Client: The target is a PilZ domain-containing protein from Massilia, possibly just one domain of it.

Target sequence: MTVEQRNSLRRVIKTKALLALDGRGTDSGRTTDVGMDGLGINFPDPVDAGRPGYVRFTVLMEGQPSVVTARVKTQYCIFSQGEFKVGLQFMDLDQSASVVISRYLR

Starting minibinder: SLTEELIELVKELIRLMKKHDIPYKGYERLFKAAIKKASPEAKKELLEEFKKFKEKLEKTDDPEEAKKLMEEFGERIHNEFFNKPQ

Predicted structure:
Amino acid sequence: MTVEQRNSLRRVIKTKALLALDGRGTDSGRTTDVGMDGLGINFPDPVDAGRPGYVRFTVLMEGQPSVVTARVKTQYCIFSQGEFKVGLQFMDLDQSASVVISRYLR
Amino acid sequence: SLTEELIELVKELIRLMKKHDIPYKGYERLFKAAIKKASPEAKKELLEEFKKFKEKLEKTDDPEEAKKLMEEFGERIHNEFFNKPQ
């Protein structure tokens, strides 16, 4: 398995997330999956693609919560089956966030 | 006003969705956001689209077909207002 294949790895994660897109304030959603490059989230309202912002979500491993906060940019927003699925690209993961997500993906 | 007419049509669509046991909250938020974003010209087009779709949904008795029609309409409206390049 190459580094690129490992970096495309996604794991299901279902937790509450706070999303603060620039110009819109903060709102909450539910995560669907996470990888080293980004986060999938179900959101109650439509969002534009290409919008920068911040996300905060919790990764639970062996009963131990770790909070991840990351700068993001919306990649897409799909309306399907009455829900908005938003793809977030991580713009800059700090070292602690990167370690947490990497461990969760193992 | 045009916005008031659009909001009334959204209420009618919600009523039809409830009749067919279709979860409506995502559609309601989508339609209201589209109305808010639409220019006056786009609102006139949206009014005609909502009226036409409401009539089609009223003639649909099968809940699964109604759900499919709602999904297709919702995706079309979303694409028209939120997936265009800025």

Consultant: Every structure and binding effect discussed here is a computed prediction, and none has been measured.

Client: What does L30→I do in the binder's second helix?

Consultant: Predicted affinity decreases. L30 rests against the target's F79 and F84, whereas the isoleucine variant has no reliably modelled position on the target. Isoleucine is just as hydrophobic but branches closer to the backbone, so side-chain shape probably matters here. The starting design remains the incumbent, meaning the best so far.

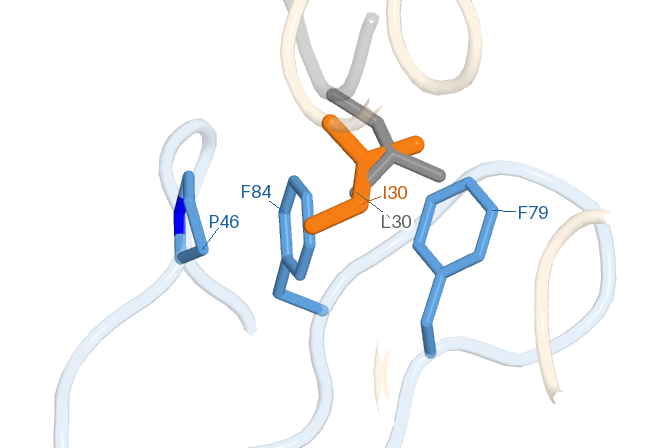
L30→I near the target's P46, F79 and F84, with the old side chain gray, the new one orange and target residues blue. Each close-up shows one of several predicted models, with close polar atoms joined by dashes; some don't hold up in repeat predictions, and the text doesn't count them.

Client: And R29→W, next door?

Consultant: It is predicted to weaken binding. R29 lies against P44 in a target loop, and with tryptophan the binder's placement becomes uncertain. A rigid double ring may suit this spot less well than a flexible, charged chain, though no dependable structure shows why. R29 stays.

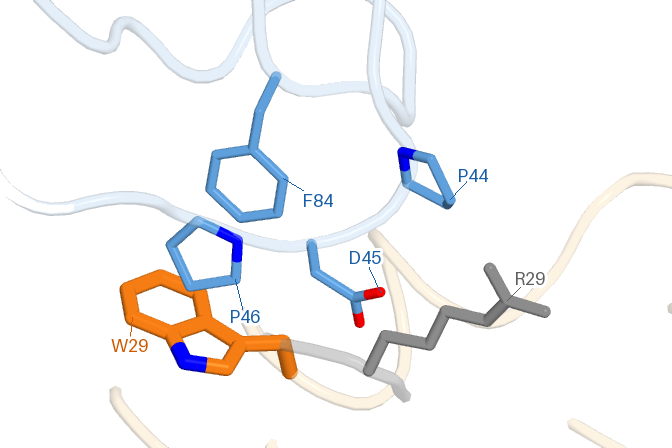
R29→W beside the target's P44, D45, P46 and F84.

Client: What about H78→F in the fourth helix?

Consultant: Predicted affinity increases. Histidine and phenylalanine both sit against the target's strand residues C77, I78, F79 and F84. Since the partners are unchanged, the likely explanation is that a nonpolar ring matches this hydrophobic patch better than histidine's polar ring. The F78 variant becomes the incumbent.

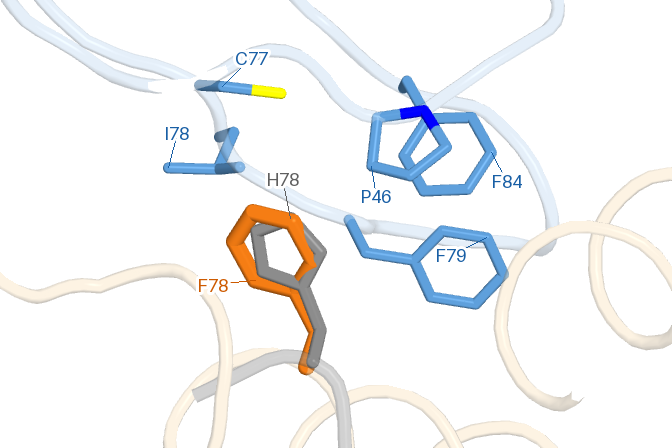
H78→F with the target's P46, C77, I78, F79 and F84.

Client: How does E75→W, a helical turn away, compare with that?

Consultant: The substitution is predicted to be harmful. E75 only grazes the target's F79, S80 and Q81, and the tryptophan variant yields no trustworthy arrangement of the complex. Even a lightly touching residue can apparently matter, so E75 is retained.

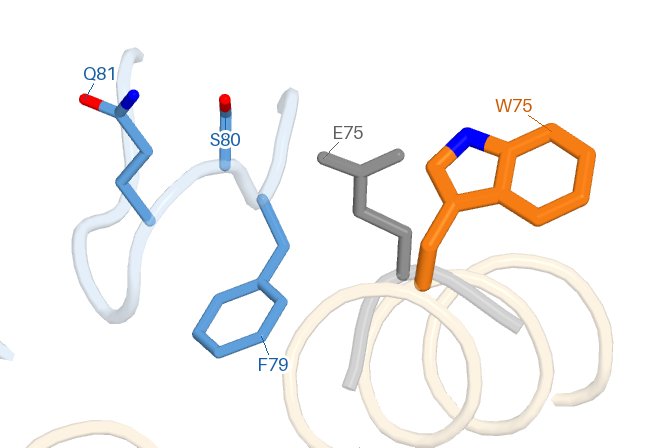
E75→W near the target's F79, S80 and Q81.

Client: And E75→Y?

Consultant: Predicted affinity decreases here too. Tyrosine brushes the target's F79 but gives up glutamate's light contact with S80 and Q81. The ring finds no substantial packing in exchange, and glutamate may simply suit this partly polar edge better. The incumbent stands.

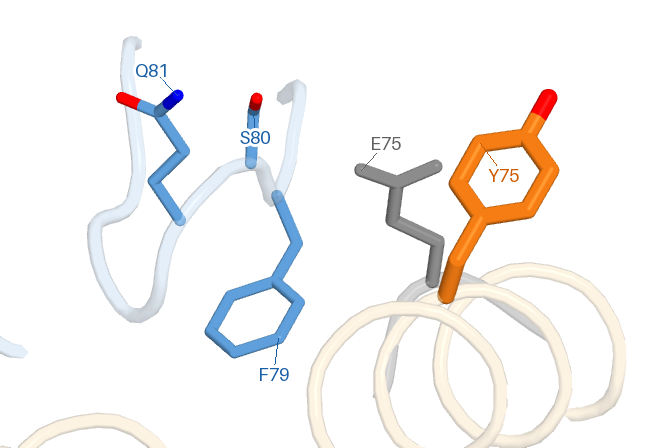
E75→Y alongside the target's F79, S80 and Q81.

Client: What happens with Y27→F and L30→V together?

Consultant: The pair is predicted to weaken binding. F27 still meets the target's F79 and G82, as tyrosine does, and V30 still meets F79 and F84. The variant removes a hydroxyl at one position and shortens the side chain at the other, but this comparison cannot divide the blame. Neither substitution is kept.

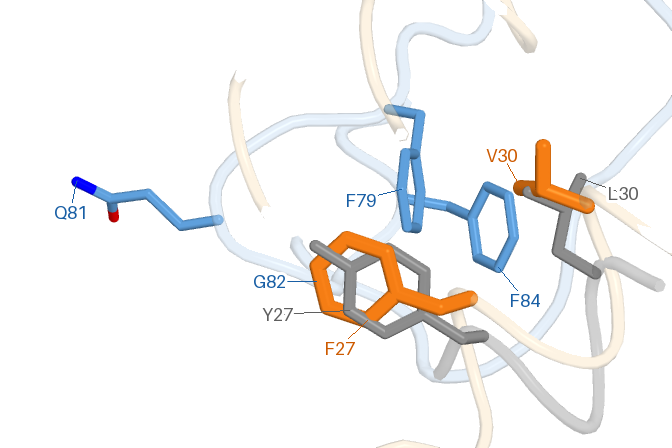
Y27→F and L30→V with the target's F79, Q81, G82 and F84.

Client: What about E5→L, in the first helix?

Consultant: It is predicted to be harmless, with no clear benefit. Neither glutamate nor leucine makes lasting contact with the target from here, so the added hydrophobic surface has no target partner to cover. The incumbent keeps E5.

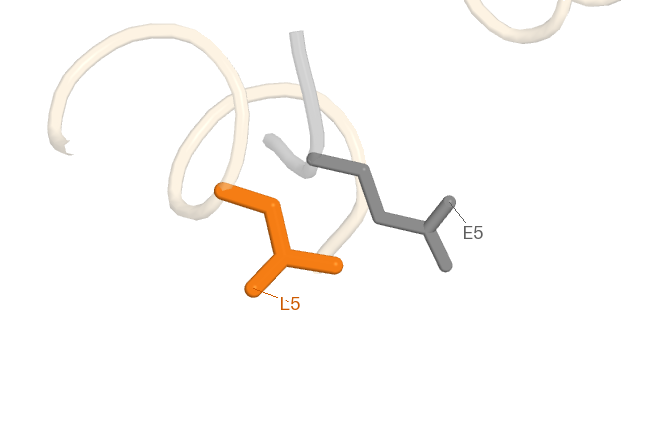
E5→L, with no target residue close enough to be drawn.

Client: And L30→V on its own?

Consultant: Predicted affinity decreases, so valine can cause a loss without Y27→F. It reaches the same target residues as leucine, F79 and F84, but being shorter and branched near the backbone, it probably fits them less snugly. L30 stays, and the separate effect of Y27→F remains unknown.

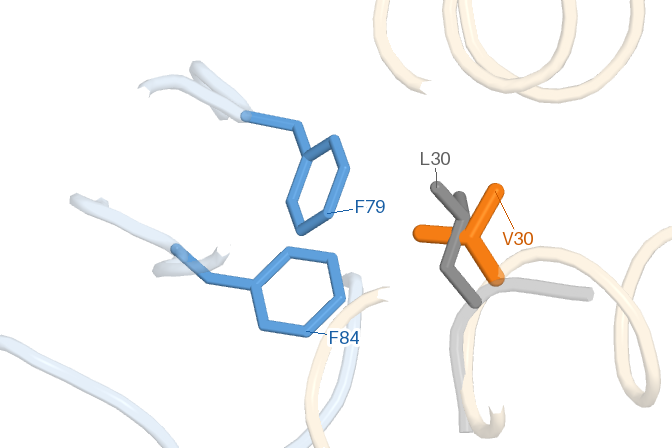
L30→V against the target's F79 and F84.

Client: How does the combination of E71→Q and G74→F fare?

Consultant: Predicted affinity decreases sharply. In the incumbent's fourth helix, E71 leans on the target's Q81 and G74 just skims F79. The variant cannot be placed with any certainty. A large ring replacing glycine could crowd the interface, but the charge at 71 disappears at the same time, so neither substitution can be singled out. Both are dropped.

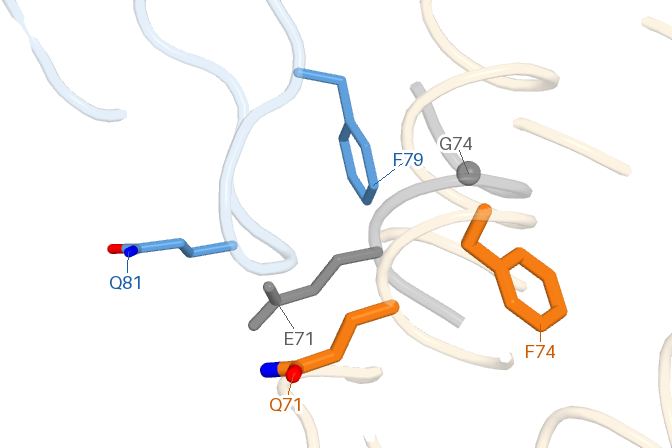
E71→Q and G74→F near the target's F79 and Q81, with the variant laid onto the earlier design's pose.

Client: What about L30→W with E71→F?

Consultant: Together they are predicted to be very harmful. L30's contact with the target's F79 and F84 and E71's with Q81 give way to a complex with no dependable geometry. Tryptophan may be too bulky for leucine's space, and phenylalanine may be a poor partner for polar Q81, but their effects are not separated. The incumbent is unchanged.

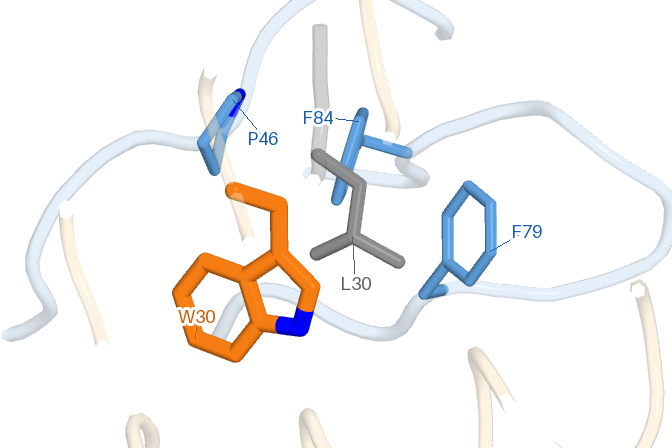
L30→W with the target's P46, F79 and F84.

Client: What does L30→N do?

Consultant: It is predicted to weaken binding. Asparagine forms a hydrogen bond to the backbone of the target's G82, but leucine's packing with F79 and F84 is gone, and the binder's R29 loses its contact with P44. The new bond apparently cannot repay those losses. L30 is retained, and the variants at this position suggest a need for both its shape and its nonpolar character.

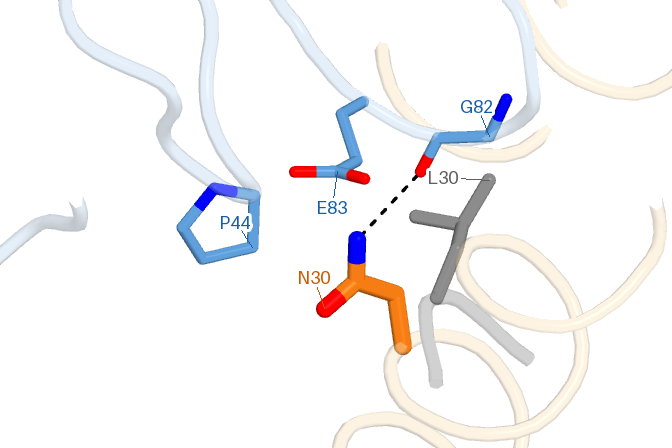
L30→N near the target's P44, G82 and E83, with the old binder laid onto the new pose.

Client: And E75→N?

Consultant: Predicted affinity decreases. Asparagine still brushes the target's F79 and S80, though no longer Q81. Elsewhere, the binder's E71 gains a hydrogen bond to the Q81 backbone and F78 gains contact with P46, so the contacts do not readily explain the decline. Tryptophan, tyrosine and asparagine all remove a negative charge, which could be the common cause. E75 stays.

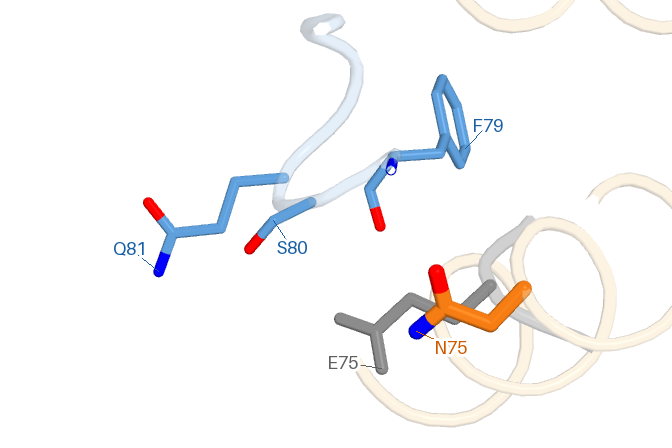
E75→N next to the target's F79, S80 and Q81.

Client: What is the effect of F78→Y?

Consultant: Predicted affinity is essentially unchanged. Tyrosine preserves the ring's contacts with the target's C77, I78, F79 and F84 and adds a hydrogen bond to the C77 backbone. That bond may only offset the cost of taking a hydroxyl out of water. Either six-membered ring seems to suit the patch, and the incumbent keeps F78.

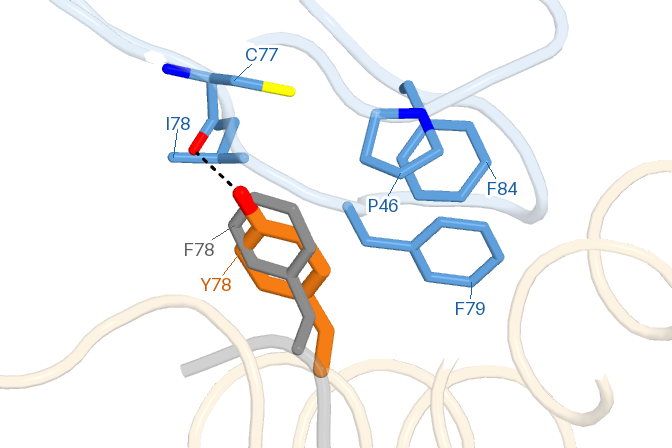
F78→Y among the target's P46, C77, I78, F79 and F84.

Client: What about F82→W, a turn further along that helix?

Consultant: This one is predicted to strengthen binding. Both rings lie against P46 in the target's loop. Proline packs well against aromatic faces, and tryptophan's broader face plausibly covers it more fully. The variant carrying F78 and W82 is now the incumbent.

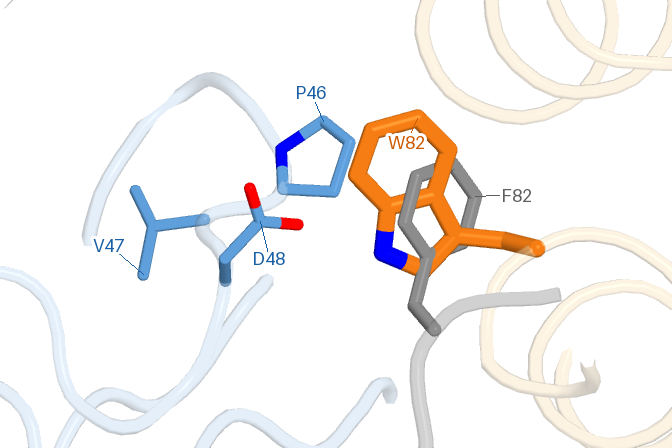
F82→W beside the target's P46, V47 and D48.

Client: How does G26→R in the second helix compare?

Consultant: A large decrease in affinity is predicted. G26 makes only faint contact with the target's F79, G82 and F84, while arginine presses against them and hydrogen-bonds to the G82 backbone. The binder's K37 also gains a salt bridge to D48, and E75 settles against F79 and S80.

However, the binder's Y27 loses both its packing and its backbone hydrogen bond with G82, and E71 loses Q81. Arginine seems to force a rearrangement that costs more than its new contacts provide. G26 stays.

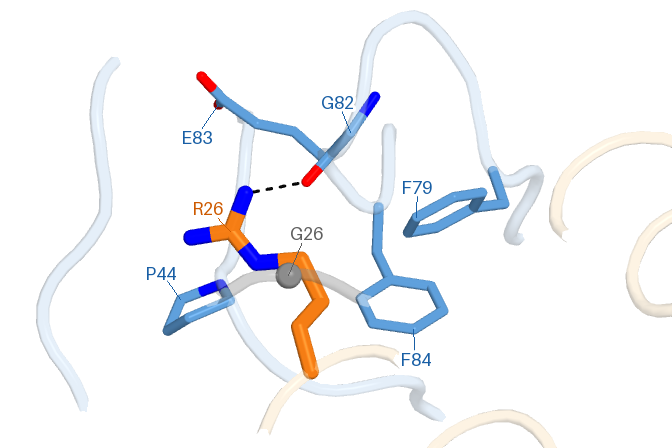
G26→R with the target's P44, F79, G82, E83 and F84.

Client: And E71→D?

Consultant: It is predicted to be harmless, leaving binding about level. Aspartate keeps the negative charge and the contact with the target's Q81, and adds a hydrogen bond to that residue's backbone. The binder's W82 also gains contact with D48. These additions bring no clear advantage, so E71 is retained.

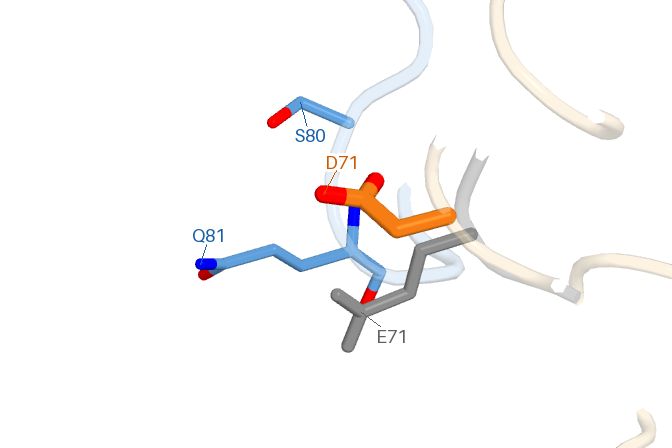
E71→D near the target's S80 and Q81.

Client: What do K37→R and E45→K do together?

Consultant: The pair is predicted to be helpful. K37, in the second helix, forms a salt bridge with the target's D48 in the starting design but has no consistent contact in the incumbent. R37 makes that bridge, and the binder's R29 gains contact with the target's D45. Position 45 of the binder, in the third helix, stays clear of the target with either residue.

Arginine's reach and broad charged tip could explain the gain, but E45→K also makes the binder more positive, which may suit this acidic loop. Neither earns the credit alone, and both join F78 and W82 in the incumbent.

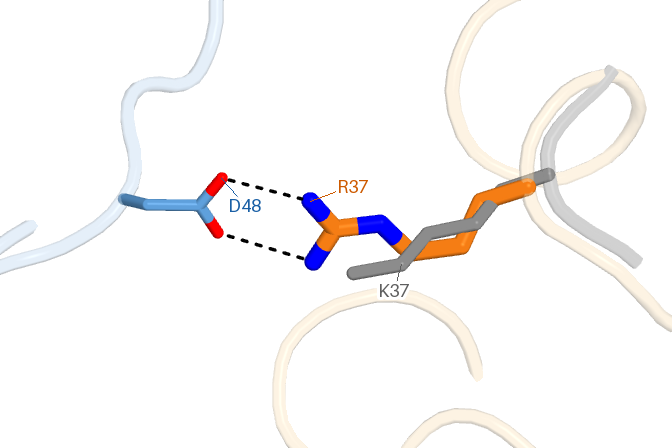
K37→R with the target's D48.

Client: What does E71→D do in this new incumbent?

Consultant: Predicted affinity again holds about steady. Aspartate touches the target's Q81, as glutamate does, and adds the hydrogen bond to its backbone. The two acidic residues appear interchangeable in both backgrounds, and E71 stays.

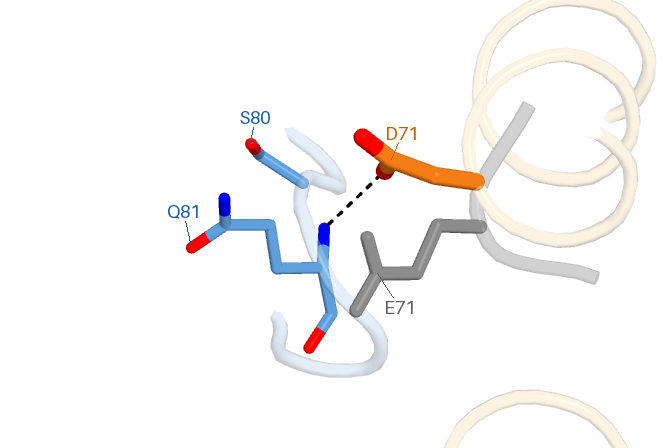
E71→D alongside the target's S80 and Q81.

Client: Which design is best overall?

Consultant: The one carrying K37→R, E45→K, H78→F and F82→W. Its predicted binding is far stronger than the starting design's, and its interface is modelled with confidence.

Final sequence: SLTEELIELVKELIRLMKKHDIPYKGYERLFKAAIKRASPEAKKKLLEEFKKFKEKLEKTDDPEEAKKLMEEFGERIFNEFWNKPQ

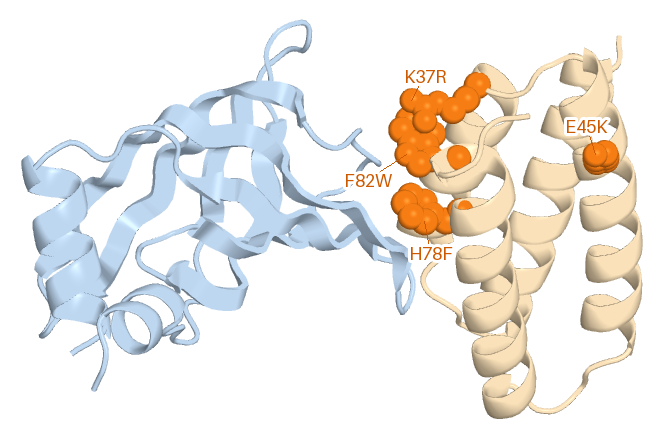
The whole final complex, with the target pale blue, the binder pale orange and the side chains that differ from the start as orange spheres.

Client: What does this target want from a binder?

Consultant: The predictions favor a closely fitted nonpolar cover for the target's C77, I78, F79 and F84. That means phenylalanine or tyrosine at binder position 78 and leucine at 30. The binder's Y27 adds packing against F79 and G82, with a hydrogen bond to the G82 backbone.

At the target's loop from P44 to D48, they favor a broad aromatic face with positive charges nearby. In the final model, the binder's W82 covers P46 and V47, and A33 also touches P46. R29 lies along P44 and D45 and forms a salt bridge with D45, while R37 pairs with D48. Beside the target's S80 and Q81, the preferred binder residues are acidic: glutamate at 75 and either glutamate or aspartate at 71.

The predictions argue against isoleucine, valine or asparagine at binder position 30, tryptophan at 29, and aromatics or asparagine at 75. Glycine is the safer choice at 26, and perhaps at 74, where the evidence comes only from a paired substitution. An extra hydrogen bond is no guarantee of higher predicted affinity, especially when existing packing is lost to make it.